Nanobody variants against L-rhamnose mutarotase

The target is L-rhamnose mutarotase from Sphingomonas: MTRALFALDLDNDPELIAAYEARHAPGSVWPEIVHDIRQRGYREMEIWRVANRLVMLAEIVPEGLTPSAPELQPIIDQWESEMDAYQRPIASGSPKWLPMTRIFALDEQPAA

The starting nanobody, numbered sequentially along its chain: EVQLVESGGGLVQAGGSLRLSCVASGIALNDIGMAWYRQPPGNERDWVATINDDGTFYADSVKGRFTVSRDNAKNTLYLQMNSLEPEDTATYYCWDSLRSIWGQGTLVTVSS

Folding the sequences together gives this model.
């Protein structure tokens, strides 16, 4: 099981932030999107916010992710297009969800 | 311009070896997972191997014969294929799991 963290910014507009959160409330995410997330190999996924910064925490099966089924791609594209109204990628020319680097792990430290 | 370009395919006799390369441009190879897939003629794409921060993973049909590796300095993913069998005949693709980007593919033909 691989743990991964990603970062993404929202437009720093309180109304857009609230709308983004409403789009992710229980039952609000399109069923095809939830199905795609699970099918690709995500076993856990949470999105957390502070100010306009999002952090996604994910647990991925040991074999890694698989591609989305081709028949789901049109609705995935539509969902992502609608999310563009809220999101402000941290870096240009990179994925929206930017992978984070772990710089410290307590269990990698010597016993004290 | 972001792309993955595979090379190293060709015709080889059963029992032979080939090394495939996938050069990434416009992006760095990601640590979440880089993978090889293959598509036999007239069939669907099948997973072959994945490399991520947790290690390397292989489909049962290729374990012990294929090795996935990467060279970050050259921004290149490799697939070393040994003891090739006619059933290994396919177009081989590399896949960036983070960006969901495919290469164009390189054809491997194994003759008996």
């Amino acid at each position: 099981m691989t743990r991964a963290l990603f970062a993404l910014d929202l437009d720093n507009d309180p109304e857009l932030i609230a709308a983004y959160e409403a789009r992710h409330a229980p039952g609000s995410v399109w069923p095809e999107i939830v199905h795609d997330i699970r099918q690709r190999g995500y076993r856990e996924m949470e999105i957390w916010r502070v100010a306009n910064r999002l952090v996604m925490l994910a647990e991925i099966v040991p074999e890694g992710l698989t591609p989305s089924a081709p028949e789901l791609q049109p609705i995935i594209d539509q969902w992502e297009s609608e999310m563009d109204a809220y999101q402000r990628p941290i870096a240009s020319g990179s994925p929206k969800w930017l992978p984070m680097t772990r710089i410290f792990a307590l269990d990698e430290q010597p016993a004290a | 311009e972001v792309q993955l370009v595979e090379s190293g395919g060709g015709l080889v006799q059963a029992g032979g070896s080939l090394r495939l390369s996938c050069v990434a441009s416009g992006i760095a190879l990601n640590d979440i997972g880089m993978a090889w897939y293959r598509q036999p003629p007239g069939n669907e794409r099948d997973w072959v191997a994945t490399i991520n921060d947790d290690g390397t993973f292989y489909a049962d049909s290729v374990k012990g014969r294929f090795t996935v590796s990467r060279d970050n300095a050259k921004n290149t993913l490799y697939l070393q294929m040994n003891s090739l069998e006619p059933e290994d005949t396919a177009t081989y693709y590399c896949w960036d799991s983070l960006r969901s980007i495919w290469g164009q593919g390189t054809l491997v033909t194994v003759s008996s």

All structures and outcomes here are computed predictions, and none has been measured.

1. Problem: The binder's L98, in CDR3, rests against target F6 and P99. What happens to predicted binding with L98G? Solution: Binding probably deteriorates, and the variant cannot be placed reliably on the target. Glycine has no side chain to cover these nonpolar residues and may also loosen the loop. The starting design remains the parent sequence.

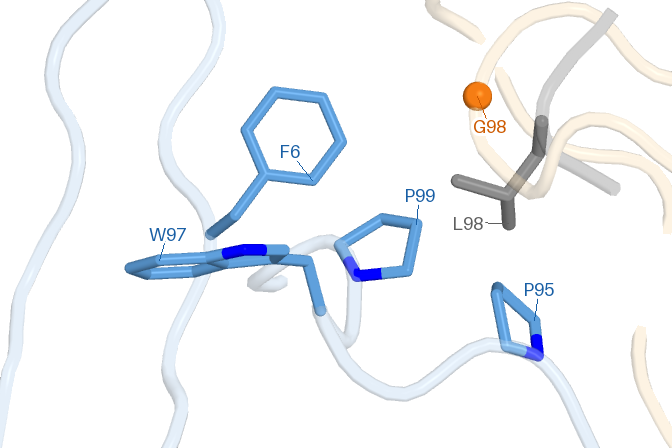
L98G near target F6, P95, W97 and P99, with the old side chain gray, the new one orange and target residues blue. Only one of the repeated predictions is pictured each time, with dashes for its possible hydrogen bonds; the description keeps to bonds found in a majority of the models.

2. Problem: The binder's N52 and F57, in CDR2, graze target P62, while its R99, in CDR3, contacts target P95. Is N52F+F57Y+R99N favourable or unfavourable? Solution: Unfavourable, by prediction, with no dependable binding arrangement. A phenyl ring at 52 might crowd the target loop, but the substitutions cannot be judged separately here. The parent sequence stays.

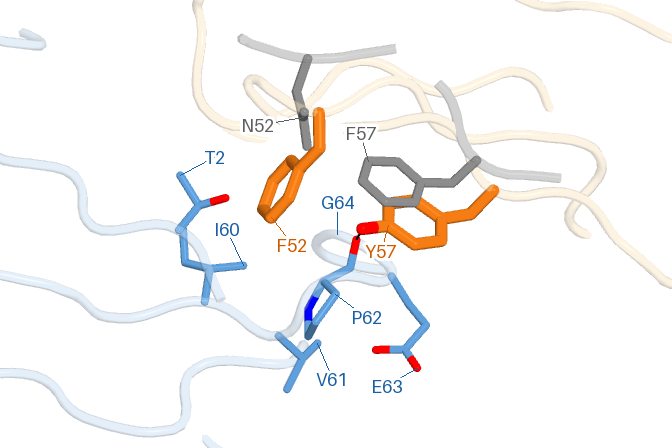
N52F+F57Y beside target T2 and the stretch from I60 to G64.

3. Problem: The binder's S97, in CDR3, hydrogen-bonds through its backbone to target R40. Would S97N bind any differently from the parent sequence? Solution: Yes, more weakly in the model, which finds no convincing placement. A polar amide may be a poor neighbour for the nearby target L65. The substitution is dropped.

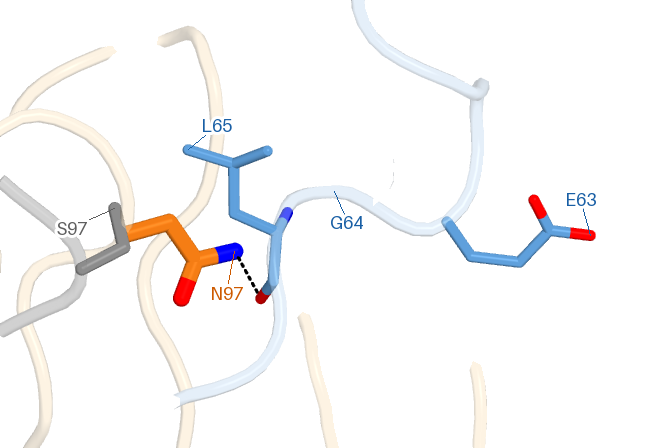
S97N near target E63, G64 and L65.

4. Problem: The binder's R99 lies against target P95. Is R99N alone an upgrade? Solution: Yes, it is a predicted upgrade. N99 touches the same proline, so the contacts do not explain the gain. The result does suggest that the loss in variant 2 comes from its CDR2 substitutions. R99N enters the parent sequence.

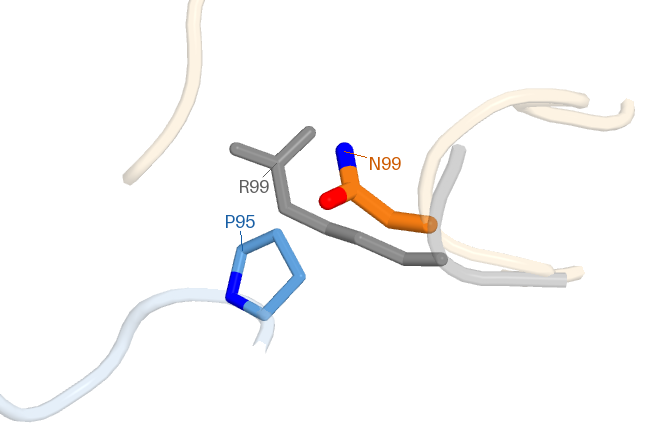
R99N beside target P95.

5. Problem: The binder's S97 now touches target L65 as well as making its backbone hydrogen bond to target R40. Does S97Y hurt binding? Solution: No, it is expected to help. Y97 gives up the R40 bond but lies against target G64 and L65. The binder's T50 gains contact with target E63, including a hydrogen bond to its backbone, and the binder's N99 reaches target P99. A broad ring probably covers this loop better than serine or asparagine can. S97Y is carried forward.

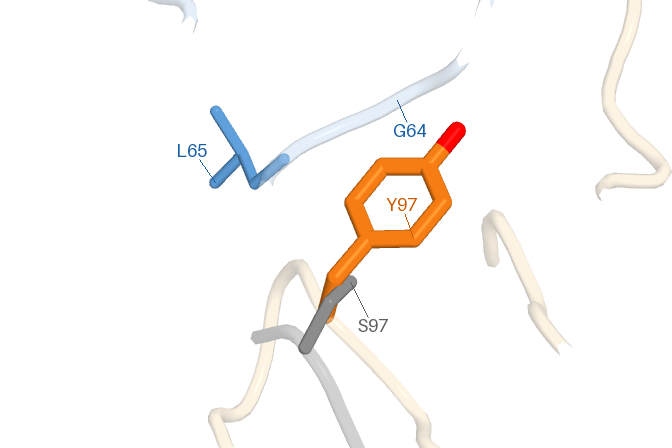
S97Y beside target G64 and L65.

6. Problem: The binder's N52 now hydrogen-bonds to the backbone of target P62. What is the net effect of N52R? Solution: A large net loss in predicted binding, with no trustworthy model of the complex. Arginine can donate hydrogen bonds, but it is probably too long for a spot where asparagine already reaches the backbone. The parent sequence keeps N52.

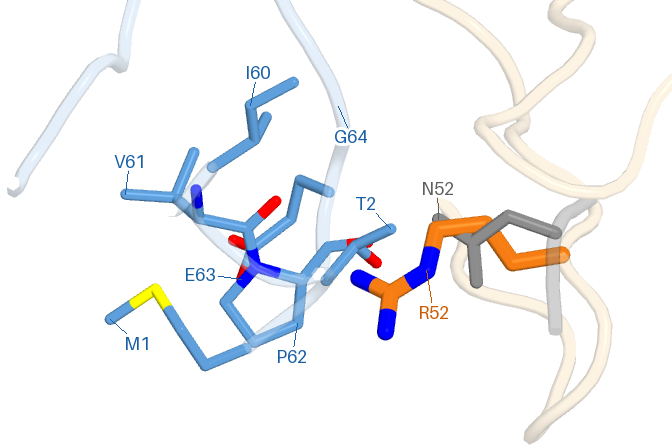
N52R, laid onto the earlier design's pose, near target M1, T2 and I60 to G64.

7. Problem: The binder's F57 leans on target P62 and E63, its L98 covers target F6 and P99, and its S100, in CDR3, has no lasting contact. What happens with F57N+L98P+S100D? Solution: Binding probably improves greatly. N57 touches target P62 and hydrogen-bonds to its backbone, P98 keeps the leucine's partners, and D100 makes no stable contact. The binder's I32 also meets target A4, and its framework W47 bonds to the backbone of target E63. A closer fit along the target loop and a stiffer CDR3 are both plausible, but no single substitution can be credited. All three join the parent sequence.

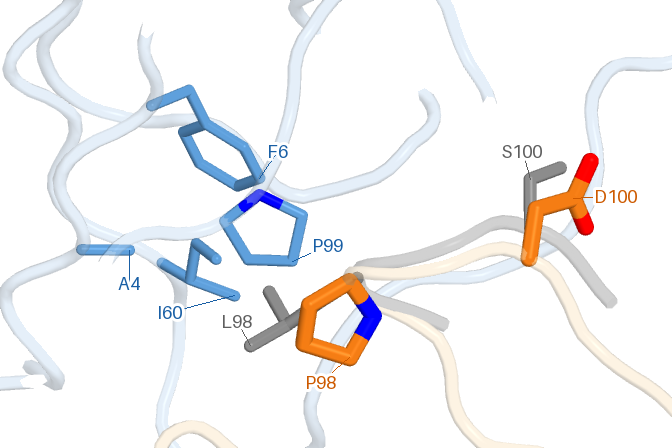
L98P+S100D with target A4, F6, I60 and P99.

8. Problem: The binder's I32, in CDR1, touches target A4. Its D54, in CDR2, hydrogen-bonds to target M1 and T2 and touches M1 and P62, while its N57 bonds to target P62. Is I32V+D54S+N57G favourable or unfavourable? Solution: Strongly unfavourable in the prediction. V32 and G57 lose steady contact, and S54 retains only a bond to target T2 and contact with P62. The binder's Y37 and W47 lose their bonds to the backbone of target L65 and E63, though its N99 and I101 reach target P95. Shortening these side chains together probably removes too much support. None is kept.

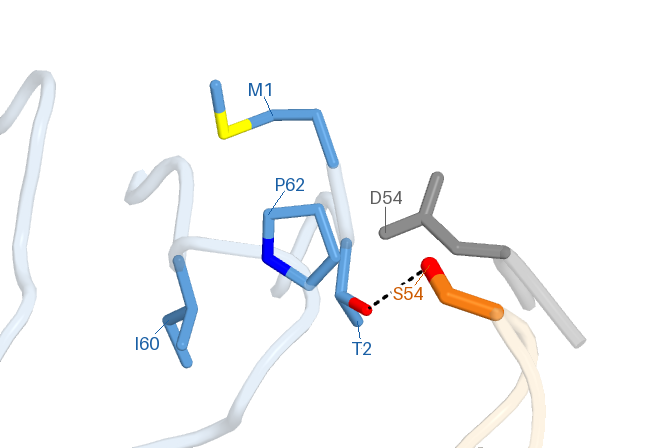
D54S near target M1, T2, I60 and P62.

9. Problem: The binder's P98 sits against target F6 and P99. Would P98E bind any differently? Solution: Yes, it is predicted to bind much more weakly. E98 only skims those residues, the binder's I32 leaves target A4, and its W47 loses the bond to target E63. A carboxylate is costly to shield from water, which probably makes it a poor match for this nonpolar patch. P98 stays.

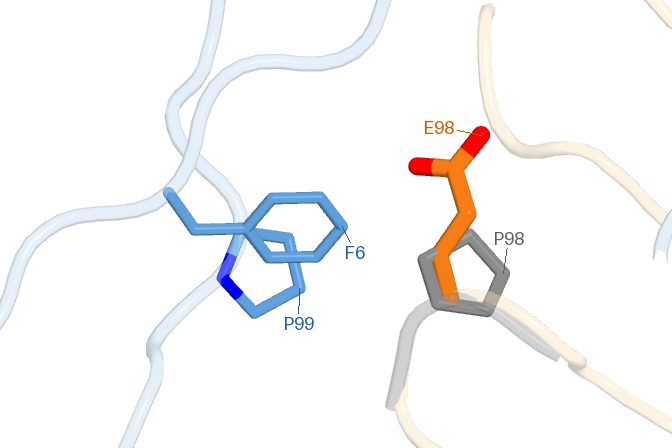
P98E beside target F6 and P99.

10. Problem: The binder's D54 hydrogen-bonds to the backbone of target M1 and T2 and to the T2 side chain, and touches M1 and P62. Is D54Y an upgrade? Solution: No, it is a large predicted downgrade. Y54 keeps the contacts with target M1 and P62 but loses the bonds to T2. The binder's N99 gains target P95, while its Y37 and W47 lose their bonds to the target loop. A compact carboxylate seems better suited than a bulky ring to the donors at the start of the target chain. D54 stays.

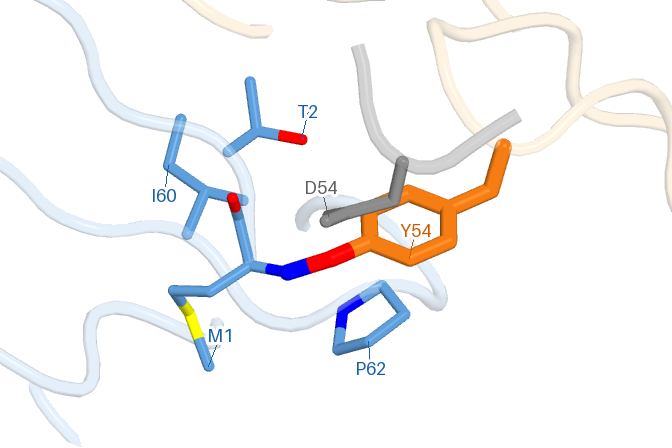
D54Y near target M1, T2, I60 and P62.

11. Problem: The binder's P98 contacts target F6 and P99. Does the reversion P98L hurt binding? Solution: No, predicted binding is essentially unchanged. L98 covers both residues and adds target A4, while the binder's I32 moves from target A4 to T2 and its W47 loses the bond to target E63. Either nonpolar side chain appears to serve, so proline is unlikely to be the main source of the gain in variant 7. The parent sequence keeps P98.

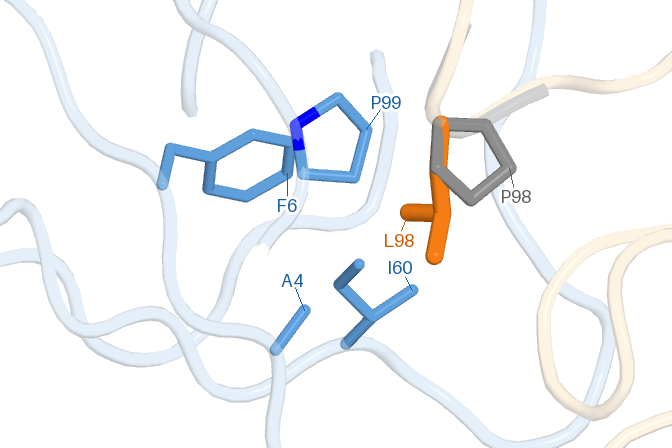
P98L with target A4, F6, I60 and P99.

12. Problem: The binder's I32 touches target A4, its W95 in CDR3 spans target L65, T66 and P67, and its N99 meets target P99. What is the net effect of I32Y+W95K+N99V? Solution: A large computed loss, leaving the binder's position uncertain. Replacing a broad indole with a flexible, charged lysine is a plausible cause, although crowding at 32 or the change at 99 could contribute. The variant is set aside.

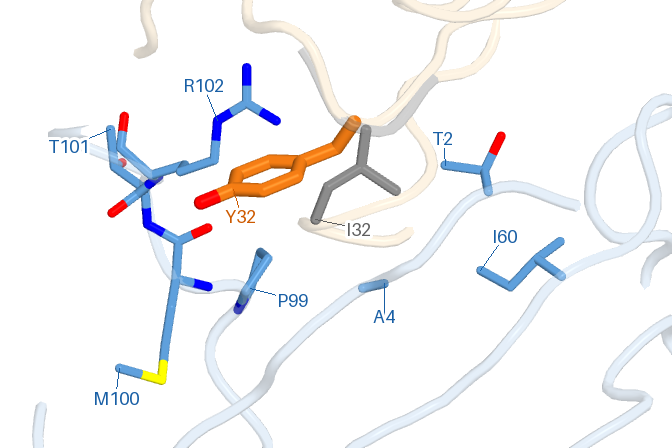
I32Y, laid onto the earlier design's pose, near target T2, A4, I60 and P99 to R102.

13. Problem: The binder's T50, in CDR2, touches target E63 and bonds to its backbone, while its W95 and Y97 together cover target G64 to P67. What happens with T50S+W95F+Y97R? Solution: Binding probably deteriorates sharply, and no reliable complex emerges. The variant trims two side chains and puts a charge near target L65. Any of these might weaken the hold on the loop, and the parent sequence is retained.

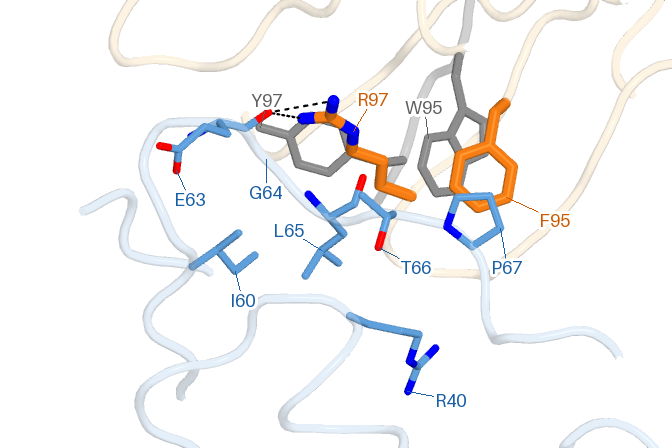
W95F+Y97R with target R40, I60 and E63 to P67.

14. Problem: The binder's T50 contacts target E63 and hydrogen-bonds to its backbone. Is T50G alone favourable or unfavourable? Solution: Very unfavourable, according to a model that can no longer settle on a placement. Glycine removes both the hydroxyl and the methyl group, probably costing the bond and the close fit, and it may also destabilise the binder's strand. T50 stays.

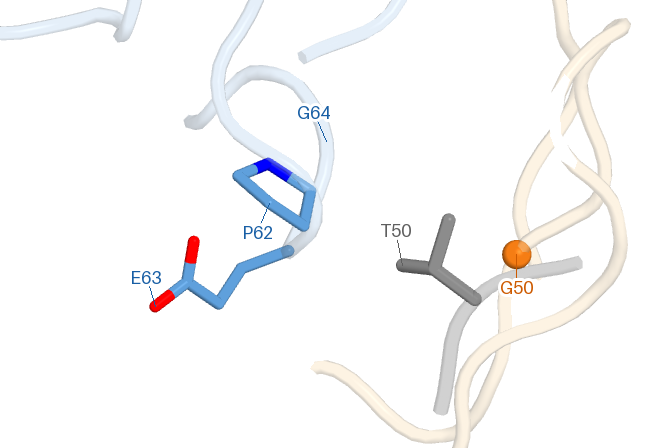
T50G beside target P62, E63 and G64.

15. Problem: The binder's N52 bonds to target P62, its D53 in CDR2 brushes target T2 and R102, and its Y97 lies along target G64 and L65. Would N52S+D53K+Y97H bind any differently? Solution: Yes, far more weakly by prediction, with no credible docking arrangement. Serine may fall short of the backbone, lysine may repel target R102, and histidine offers a smaller, more polar ring. These effects cannot be separated, and none of the substitutions is kept.

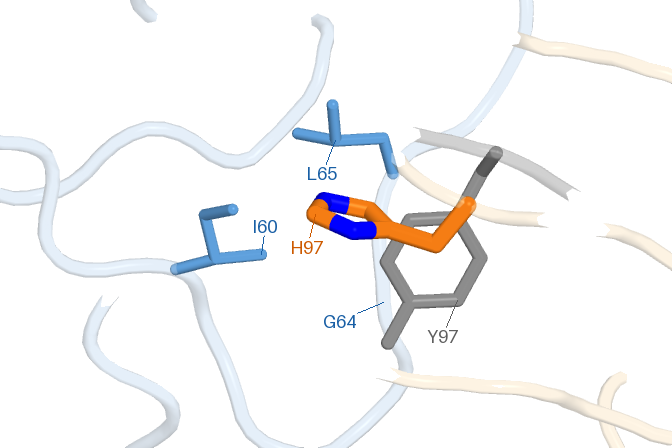
Y97H near target I60, G64 and L65.

16. Problem: The binder's N52 bonds to target P62, its W95 covers target L65 to P67, and its P98 meets target F6 and P99. Is N52L+W95V+P98W an upgrade? Solution: No, it is expected to be a severe downgrade, and its placement is unresolved. Leucine has no side-chain hydrogen-bond donor, valine covers less surface, and tryptophan may be too bulky at 98. Which matters most is unclear. The parent sequence stands.

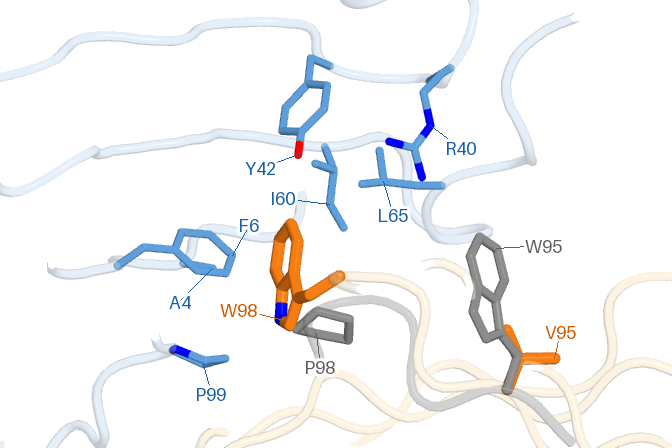
W95V+P98W with target A4, F6, R40, L65 and P99.

17. Problem: The binder's N30, in CDR1, grazes target P99, its N52 bonds to target P62, and its Y97 contacts target G64 and L65. Does N30D+N52L+Y97A hurt binding? Solution: Yes, it hurts predicted binding badly, and the binder shifts. D30 still grazes target P99, L52 only skims target P62 to G64, and A97 touches target L65 and regains the backbone bond to target R40. New contacts form with target F6, S94 and P95, but the binder's Y37 and W47 lose their bonds to the loop. Losing the amide at 52 and the ring at 97 may together unseat the binder. The variant is discarded.

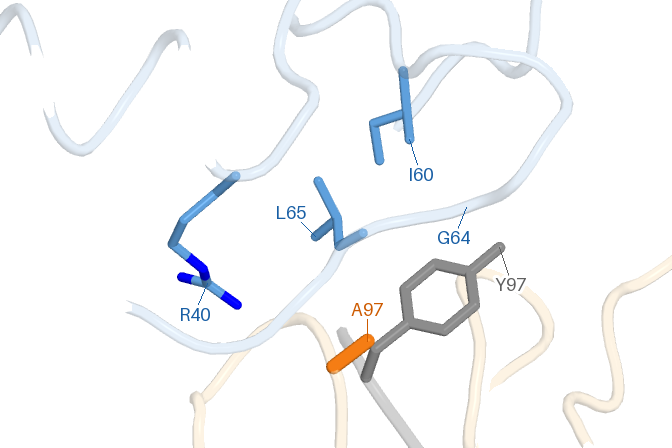
Y97A near target R40, I60, G64 and L65.

18. Problem: The binder's N57 touches target P62 and hydrogen-bonds to its backbone. What is the net effect of N57V? Solution: No appreciable net effect is predicted. V57 gives up the bond but lies against target P62 and E63. The bond therefore seems dispensable, perhaps because another compact side chain can compensate through close contact. The parent sequence keeps N57.

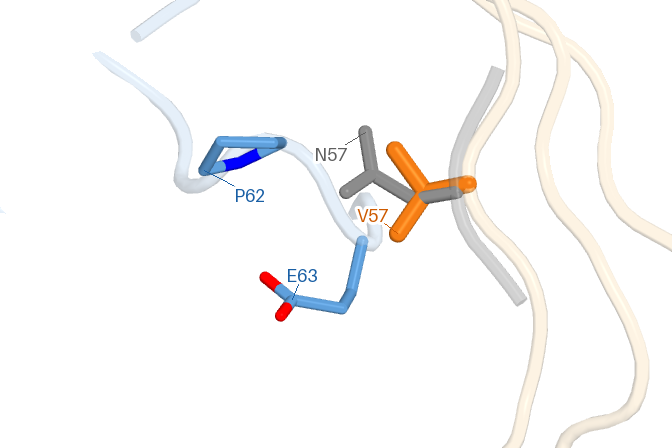
N57V beside target P62 and E63.

The best design overall is variant 7, which carries F57N+S97Y+L98P+R99N+S100D. It has a confidently modelled interface and is predicted to bind far better than the start.

Its sequence is: EVQLVESGGGLVQAGGSLRLSCVASGIALNDIGMAWYRQPPGNERDWVATINDDGTNYADSVKGRFTVSRDNAKNTLYLQMNSLEPEDTATYYCWDYPNDIWGQGTLVTVSS

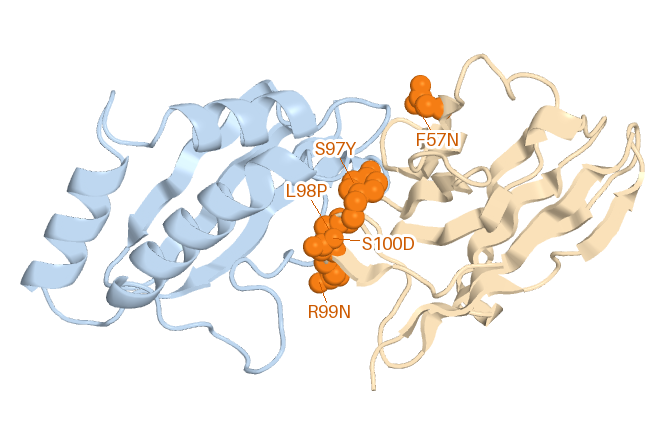
The whole final complex, with the target pale blue, the binder pale orange and the side chains that differ from the start as orange spheres.

The predictions favour a binder that follows the target loop from P62 to P67. Hydrogen bonds to that loop's backbone come from the binder's N52 and N57 (to P62), W47 and T50 (to E63), and Y37 (to L65). Small polar side chains suit binder positions 50 and 52, while 57 also accepts valine. Broad aromatic rings cover the rest, with the binder's Y97 against target G64 and L65, its W95 across L65 to P67, and its Y37 and W102 against P67.

On either side, the models favour aspartate at binder position 54 for target M1 and T2, and proline or leucine at 98 for target F6 and P99, with the binder's I32 against target A4. Asparagine is preferred to arginine at binder position 99, for reasons the contacts leave open.

The substitutions to avoid, as predicted individually, are glycine at 50 or 98, arginine at 52, tyrosine at 54, asparagine at 97 and glutamate at 98. Every replacement of the binder's W95 also fares poorly, though always alongside other changes, so the case for keeping it is less direct.